Student: This site on a YCII-related domain-containing protein from Actinomycetota sets an arginine-bearing loop beside a strand with hydrophobic side chains and a glutamate. How can a nanobody satisfy both charges while covering the greasy surface between them?

The target: MATFLLSHHHTAVQCAPMFAAWRGFASPLRHRDALSSCPHGGHGLWWLVEAPDEAAALGQLPECVSRQTEVTRVRPFPIP

The starting nanobody: EVQLVESGGGVVQPGGSLRLSCAASGFSISNYDMYWYRQAAGIERELIASITVKGYIDYVDSVKGRFTISRDNSENTMYLQMNSLRAEDTGLYYCAAYENTGNPLTPLKLYWGQGTLVTVSS

Tutor: All structures and binding outcomes here are predicted by a model, not measured. Numbering is sequential along each chain, not by an antibody scheme.

At the start, the binder's CDR3 lies along the strand. Its L108 makes backbone hydrogen bonds with target L48 and E50 and nestles among target P28, L29, R32 and V49. From CDR2, D58 forms a salt bridge with target R30 and a hydrogen bond to target H31. Each variant is compared with the template, the best design so far.

Student: Is the Y56L+P104H+L110I variant a stronger binder than the starting template?

Tutor: No, it is predicted to be far weaker. In the template, Y56 rests on target H31, P104 covers target D33, A34 and L35, and L110 grazes target P28. The variant has no reliable pose, so no single edit can be blamed.

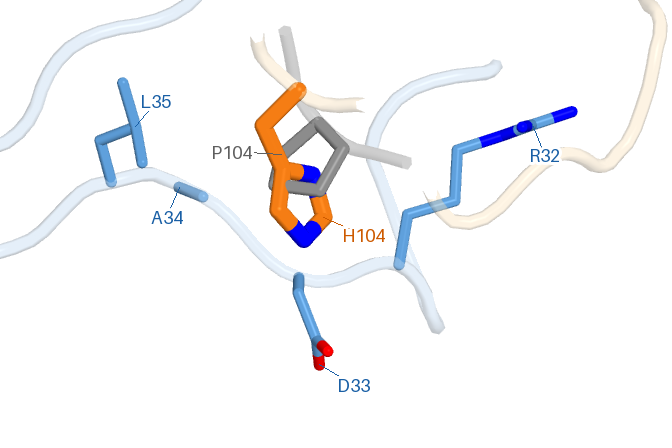
P104H beside target R32, D33, A34 and L35, with the old side chain gray, the new one orange and target residues blue. These views use one predicted model apiece and draw its polar contacts as dashes; the text follows the consensus of the predictions, so the two can differ.

Student: Tell me if D58Q+P104D+P107T compromises binding.

Tutor: Yes, predicted binding is badly compromised, with no dependable placement. Glutamine lacks the charge that pairs with target R30, aspartate may repel target D33, and threonine adds polarity where proline meets target T3, L48 and V49.

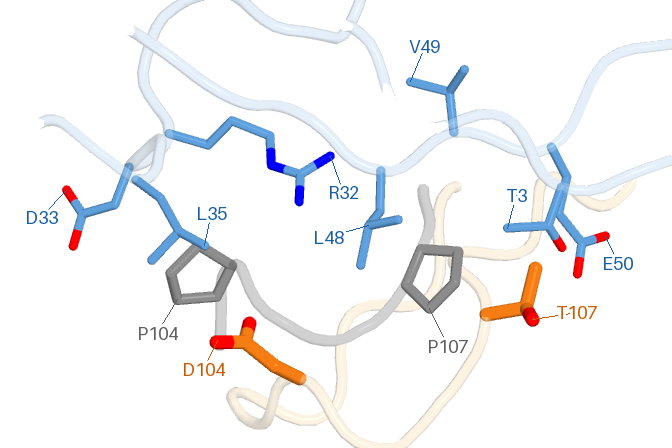
P104D+P107T, overlaid on the template's pose, near target T3, D33, L35, L48 and V49.

Student: Does Y35I+P104F+K109Y make a better or a worse binder?

Tutor: A much worse binder, by prediction. The template's Y35, in CDR1, lies against target P28, and its K109 against target E50. No convincing complex forms, so the larger hydrophobic ring at binder position 104 has no trustworthy contacts to assess.

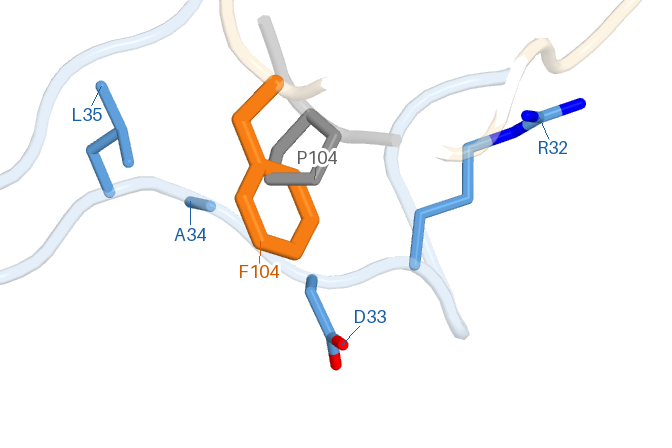
P104F beside target R32, D33, A34 and L35.

Student: How would S28T+G102V+N103L change the interaction with the target?

Tutor: It would be expected to weaken it greatly, leaving the pose uncertain. Contacts hardly explain this: binder S28 and G102 have no steady partner, and N103 only brushes target R32. Perhaps CDR3 needs glycine's backbone freedom.

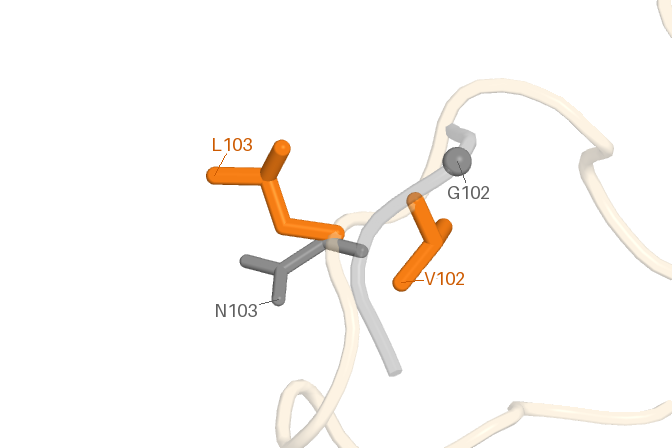
G102V+N103L, overlaid on the template's pose, with no target residue near enough to draw.

Student: What is the expected affinity change for P104D+P107I+K109Y?

Tutor: A large decrease, with no credible pose. Two CDR3 prolines go, one facing the target's loop and one its strand. Isoleucine stays hydrophobic but cannot restrain the backbone as proline does, which may matter.

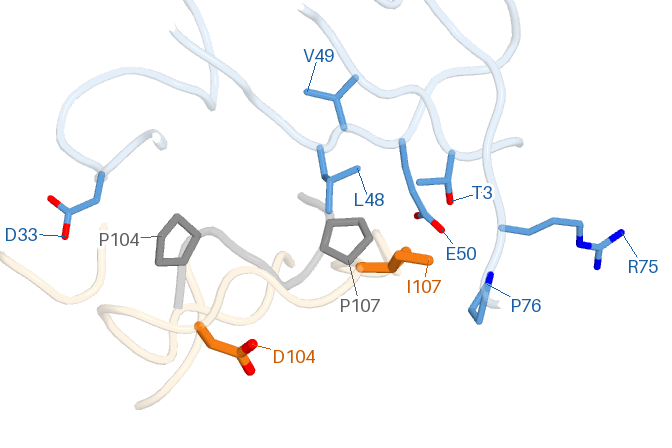
P104D+P107I near target T3, D33, L48, V49 and E50.

Student: Hypothetically, would E99R+T106V+K109R make binding worse or better?

Tutor: Better, in the model, and this becomes the template. Binder R109 keeps lysine's packing against target E50 and adds a salt bridge to it, a plausible source of the gain. Binder V106 only skims target L48, and position 99 has no steady contact before or after, but their contributions cannot be separated out.

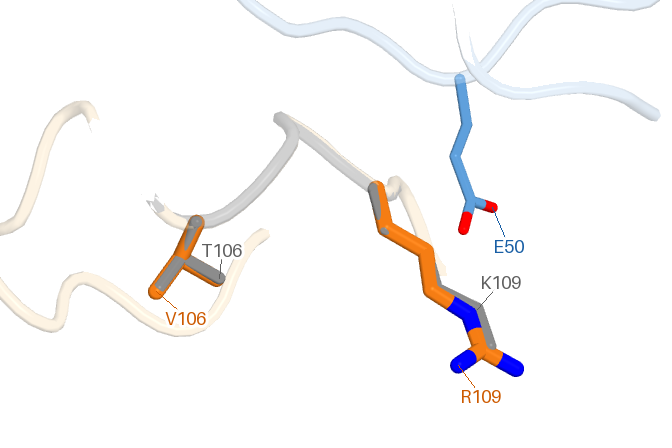
T106V+K109R with target E50.

Student: Is P104Y+L105I+L108S a stronger binder than this template?

Tutor: No, far weaker in the prediction, with no settled pose. Serine is probably too small and polar to fill the hollow that binder L108 occupies. The other edits alter both residues that cover target L35.

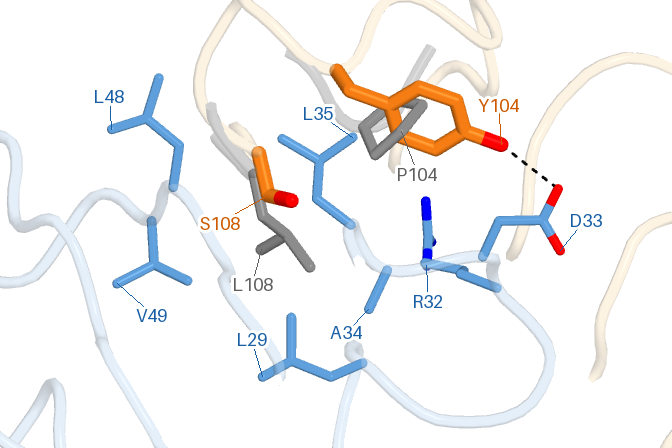
P104Y+L108S near target L29, R32, D33, L35 and V49.

Student: Tell me if Y98D+P107Y+L108Y compromises binding.

Tutor: Yes, modelled binding suffers severely, and the pose is unresolved. Binder Y98 packs against and hydrogen-bonds to target R32. Aspartate could in principle pair with that arginine, but two bulky tyrosines may crowd the neighbouring strand.

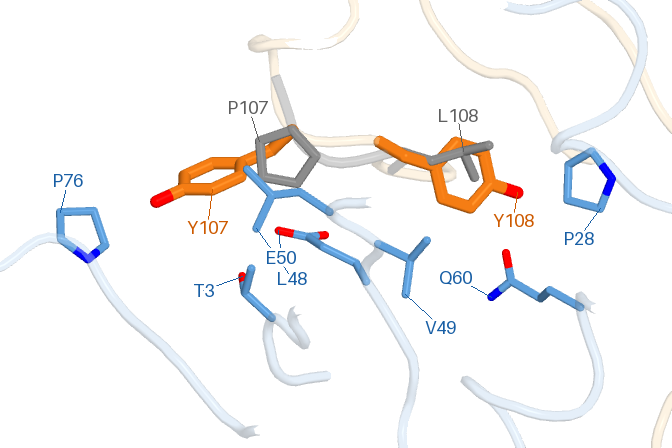
P107Y+L108Y near target T3, P28, L48, V49 and E50.

Student: Does Y98N+V106T+R109K give a better or a worse binder?

Tutor: A far better binder, as computed, and the new template. The smaller N98 keeps a hydrogen bond to target R32 without the ring's packing. Binder T106 gains a backbone hydrogen bond to that arginine, and L110 settles onto target P28. Positions 106 and 109 are back to their starting residues, so the salt bridge to target E50 appears dispensable, and only Y98N+E99R is carried forward.

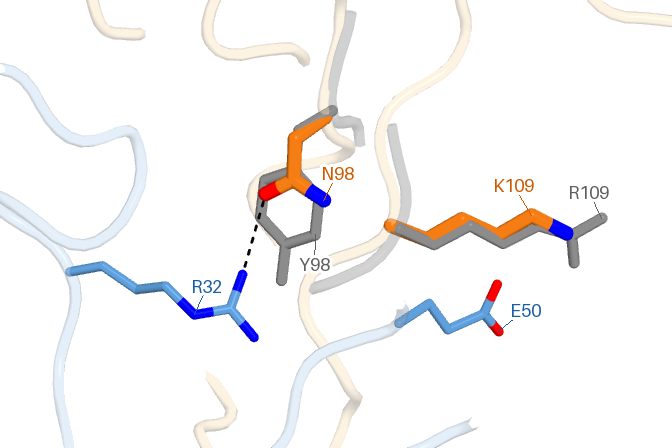
Y98N+R109K with target R32 and E50.

Student: How would Y35F+N98S+P107N change the interaction?

Tutor: The model says it would weaken it. Binder F35 still touches target P28 but lacks the hydroxyl that now bonds to its backbone. Binder N107 trades hydrophobic packing for a hydrogen bond to target T3. Target R32 loses its bond with binder T106, and its new contacts, including a salt bridge with binder D33, apparently do not compensate.

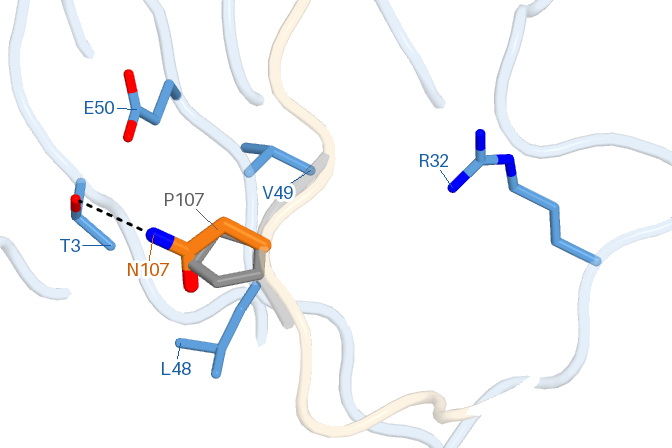
P107N near target T3, R32, L48, V49 and E50.

Student: What affinity change is expected for Y56H+D58T+P107A?

Tutor: A decrease. Binder H56 still leans on target H31, but T58 gives up the salt bridge to target R30 and the hydrogen bond to H31. Binder A107 keeps target L48 and V49 but loses T3. Either loss could contribute.

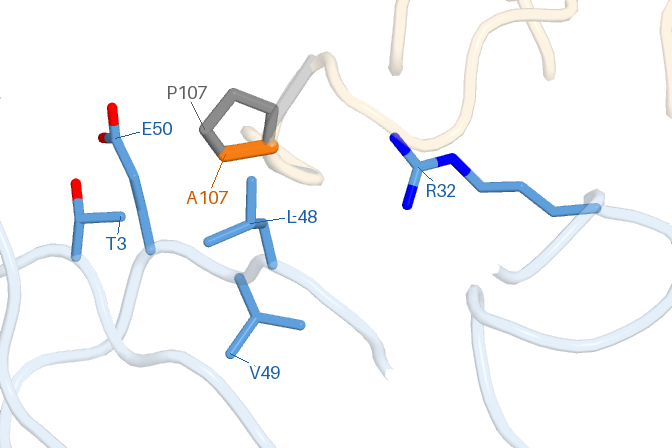
P107A near target T3, R32, L48, V49 and E50.

Student: Would Y35M+G102H+K109Y make binding worse or better?

Tutor: Much worse, by prediction. Binder M35 stays against target P28 without the hydrogen bond, H102 only grazes the target's loop, and Y109 still meets target E50. These modest contact changes do not fully explain so large a drop.

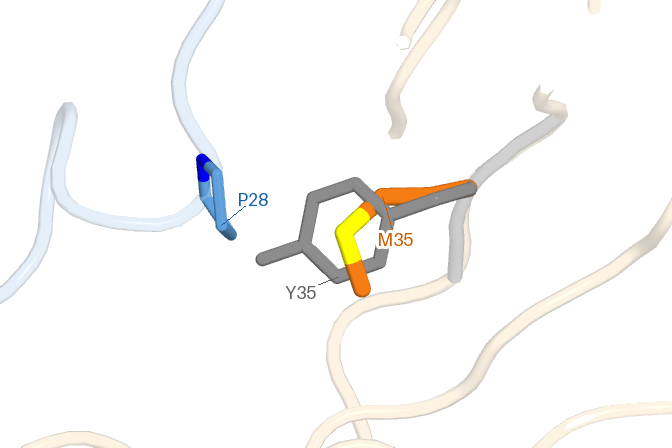
Y35M beside target P28.

Student: Is G102P+L108H+L110V a stronger binder than the template?

Tutor: No, it is modelled as far weaker and cannot be placed reliably. Histidine brings polarity into the largely hydrophobic seat of binder L108, valine shortens the reach toward target P28, and proline may distort CDR3.

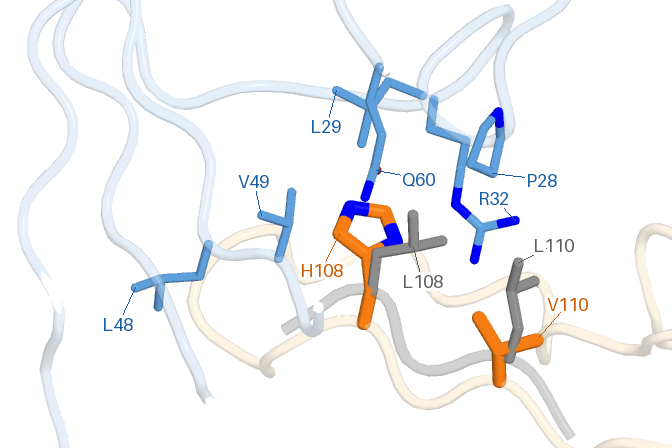
L108H+L110V near target P28, L29, R32, L48 and V49.

Student: Tell me if Y56H+D58R+T106S compromises binding.

Tutor: Yes, heavily, according to the model. Binder R58 puts a positive charge beside target R30, probably turning attraction into repulsion. Target H31 also loses its packing with binder positions 52 and 56, while S106 preserves the backbone bond to target R32.

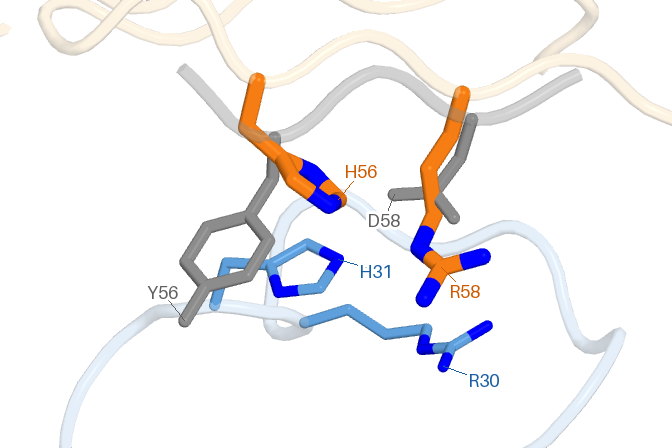
Y56H+D58R with target R30 and H31.

Student: Does P104L+L108T+L110K turn this into a better or a worse binder?

Tutor: A far worse predicted binder, with no clear pose. Binder L108 and L110 both cover target P28, which likely suits threonine and lysine poorly. The proline against target D33, A34 and L35 disappears too.

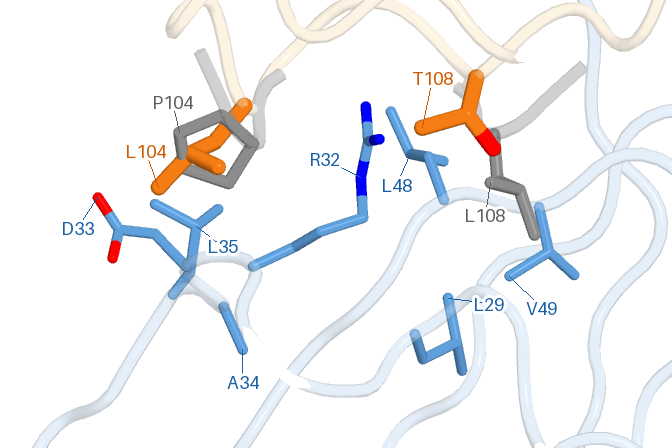
P104L+L108T near target L29, R32, D33, L35 and V49.

Student: How would Y35A+Y56R+L110I change the interaction?

Tutor: It is predicted to weaken it sharply. Binder A35 loses hold of target P28, although I110 still reaches it. Binder R56 gains a hydrogen bond to target H31 but sits near target R30, where like charges may repel.

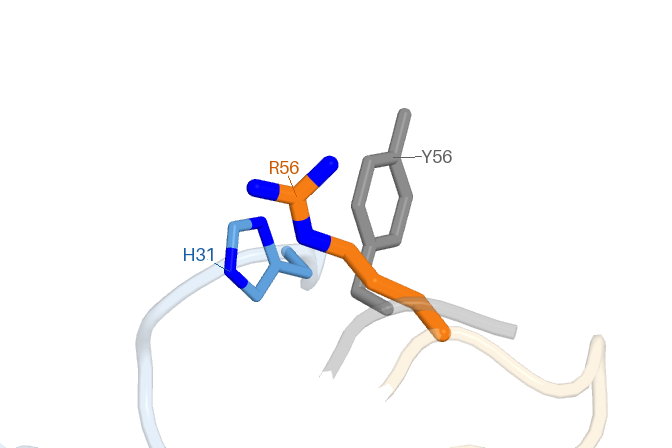
Y56R beside target H31.

Student: What is the expected affinity change for Y35F+L105W+P107H?

Tutor: A large decrease. Binder F35 again lacks the bond to target P28, and H107 exchanges target T3 and V49 for E50. Binder W105 stays on target L35, but the unedited P104 loses its contacts, suggesting that the larger rings displace CDR3.

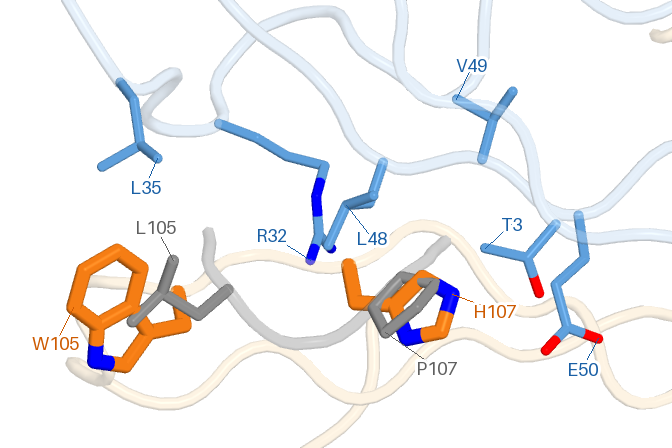
L105W+P107H near target T3, L35, L48, V49 and E50.

Student: Hypothetically, would P107S+L108S+K109A make binding worse or better?

Tutor: Far worse, as modelled. Binder S107 and S108 hydrogen-bond to target E50 and R32 respectively, and A109 still touches target E50. However, leucine's packing and its backbone bond to target L48 vanish, and binder L110 leaves target P28. Polar contacts seem a poor substitute here.

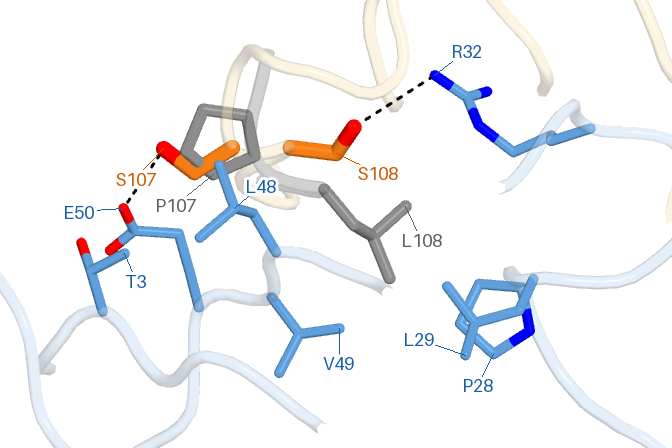
P107S+L108S near target P28, L29, R32, L48, V49 and E50.

Student: Which design is best overall?

Tutor: The one carrying Y98N+E99R, predicted to bind far better than the start, with a confidently modelled interface. Neither edit appears alone, so the credit cannot be divided.

Its sequence: EVQLVESGGGVVQPGGSLRLSCAASGFSISNYDMYWYRQAAGIERELIASITVKGYIDYVDSVKGRFTISRDNSENTMYLQMNSLRAEDTGLYYCAANRNTGNPLTPLKLYWGQGTLVTVSS

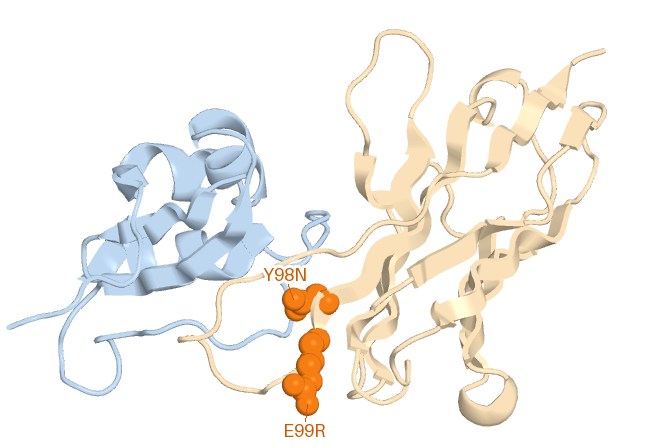
The whole final complex, with the target pale blue, the binder pale orange and the Y98N+E99R side chains as orange spheres.

Student: What does this target want from a binder?

Tutor: The predictions favor a compact, hydrophobic CDR3 surface: P104 and L105 over target L35, P107 on the strand, L108 filling the hollow while pairing backbones, and L110 on target P28. Around that, they favor well-placed polar groups: Y35's hydroxyl for the backbone of target P28, acidic D58 for target R30, and N98 and T106 for target R32. Binder Y56 supplies a ring for target H31, and either lysine or arginine at 109 suits target E50.

Because the edits come in groups, rules for single positions are inferences. Still, the predictions argue against positive charge near target R30, polar or bulky replacements at binder positions 107 and 108, and losing binder G102, P104 or Y35.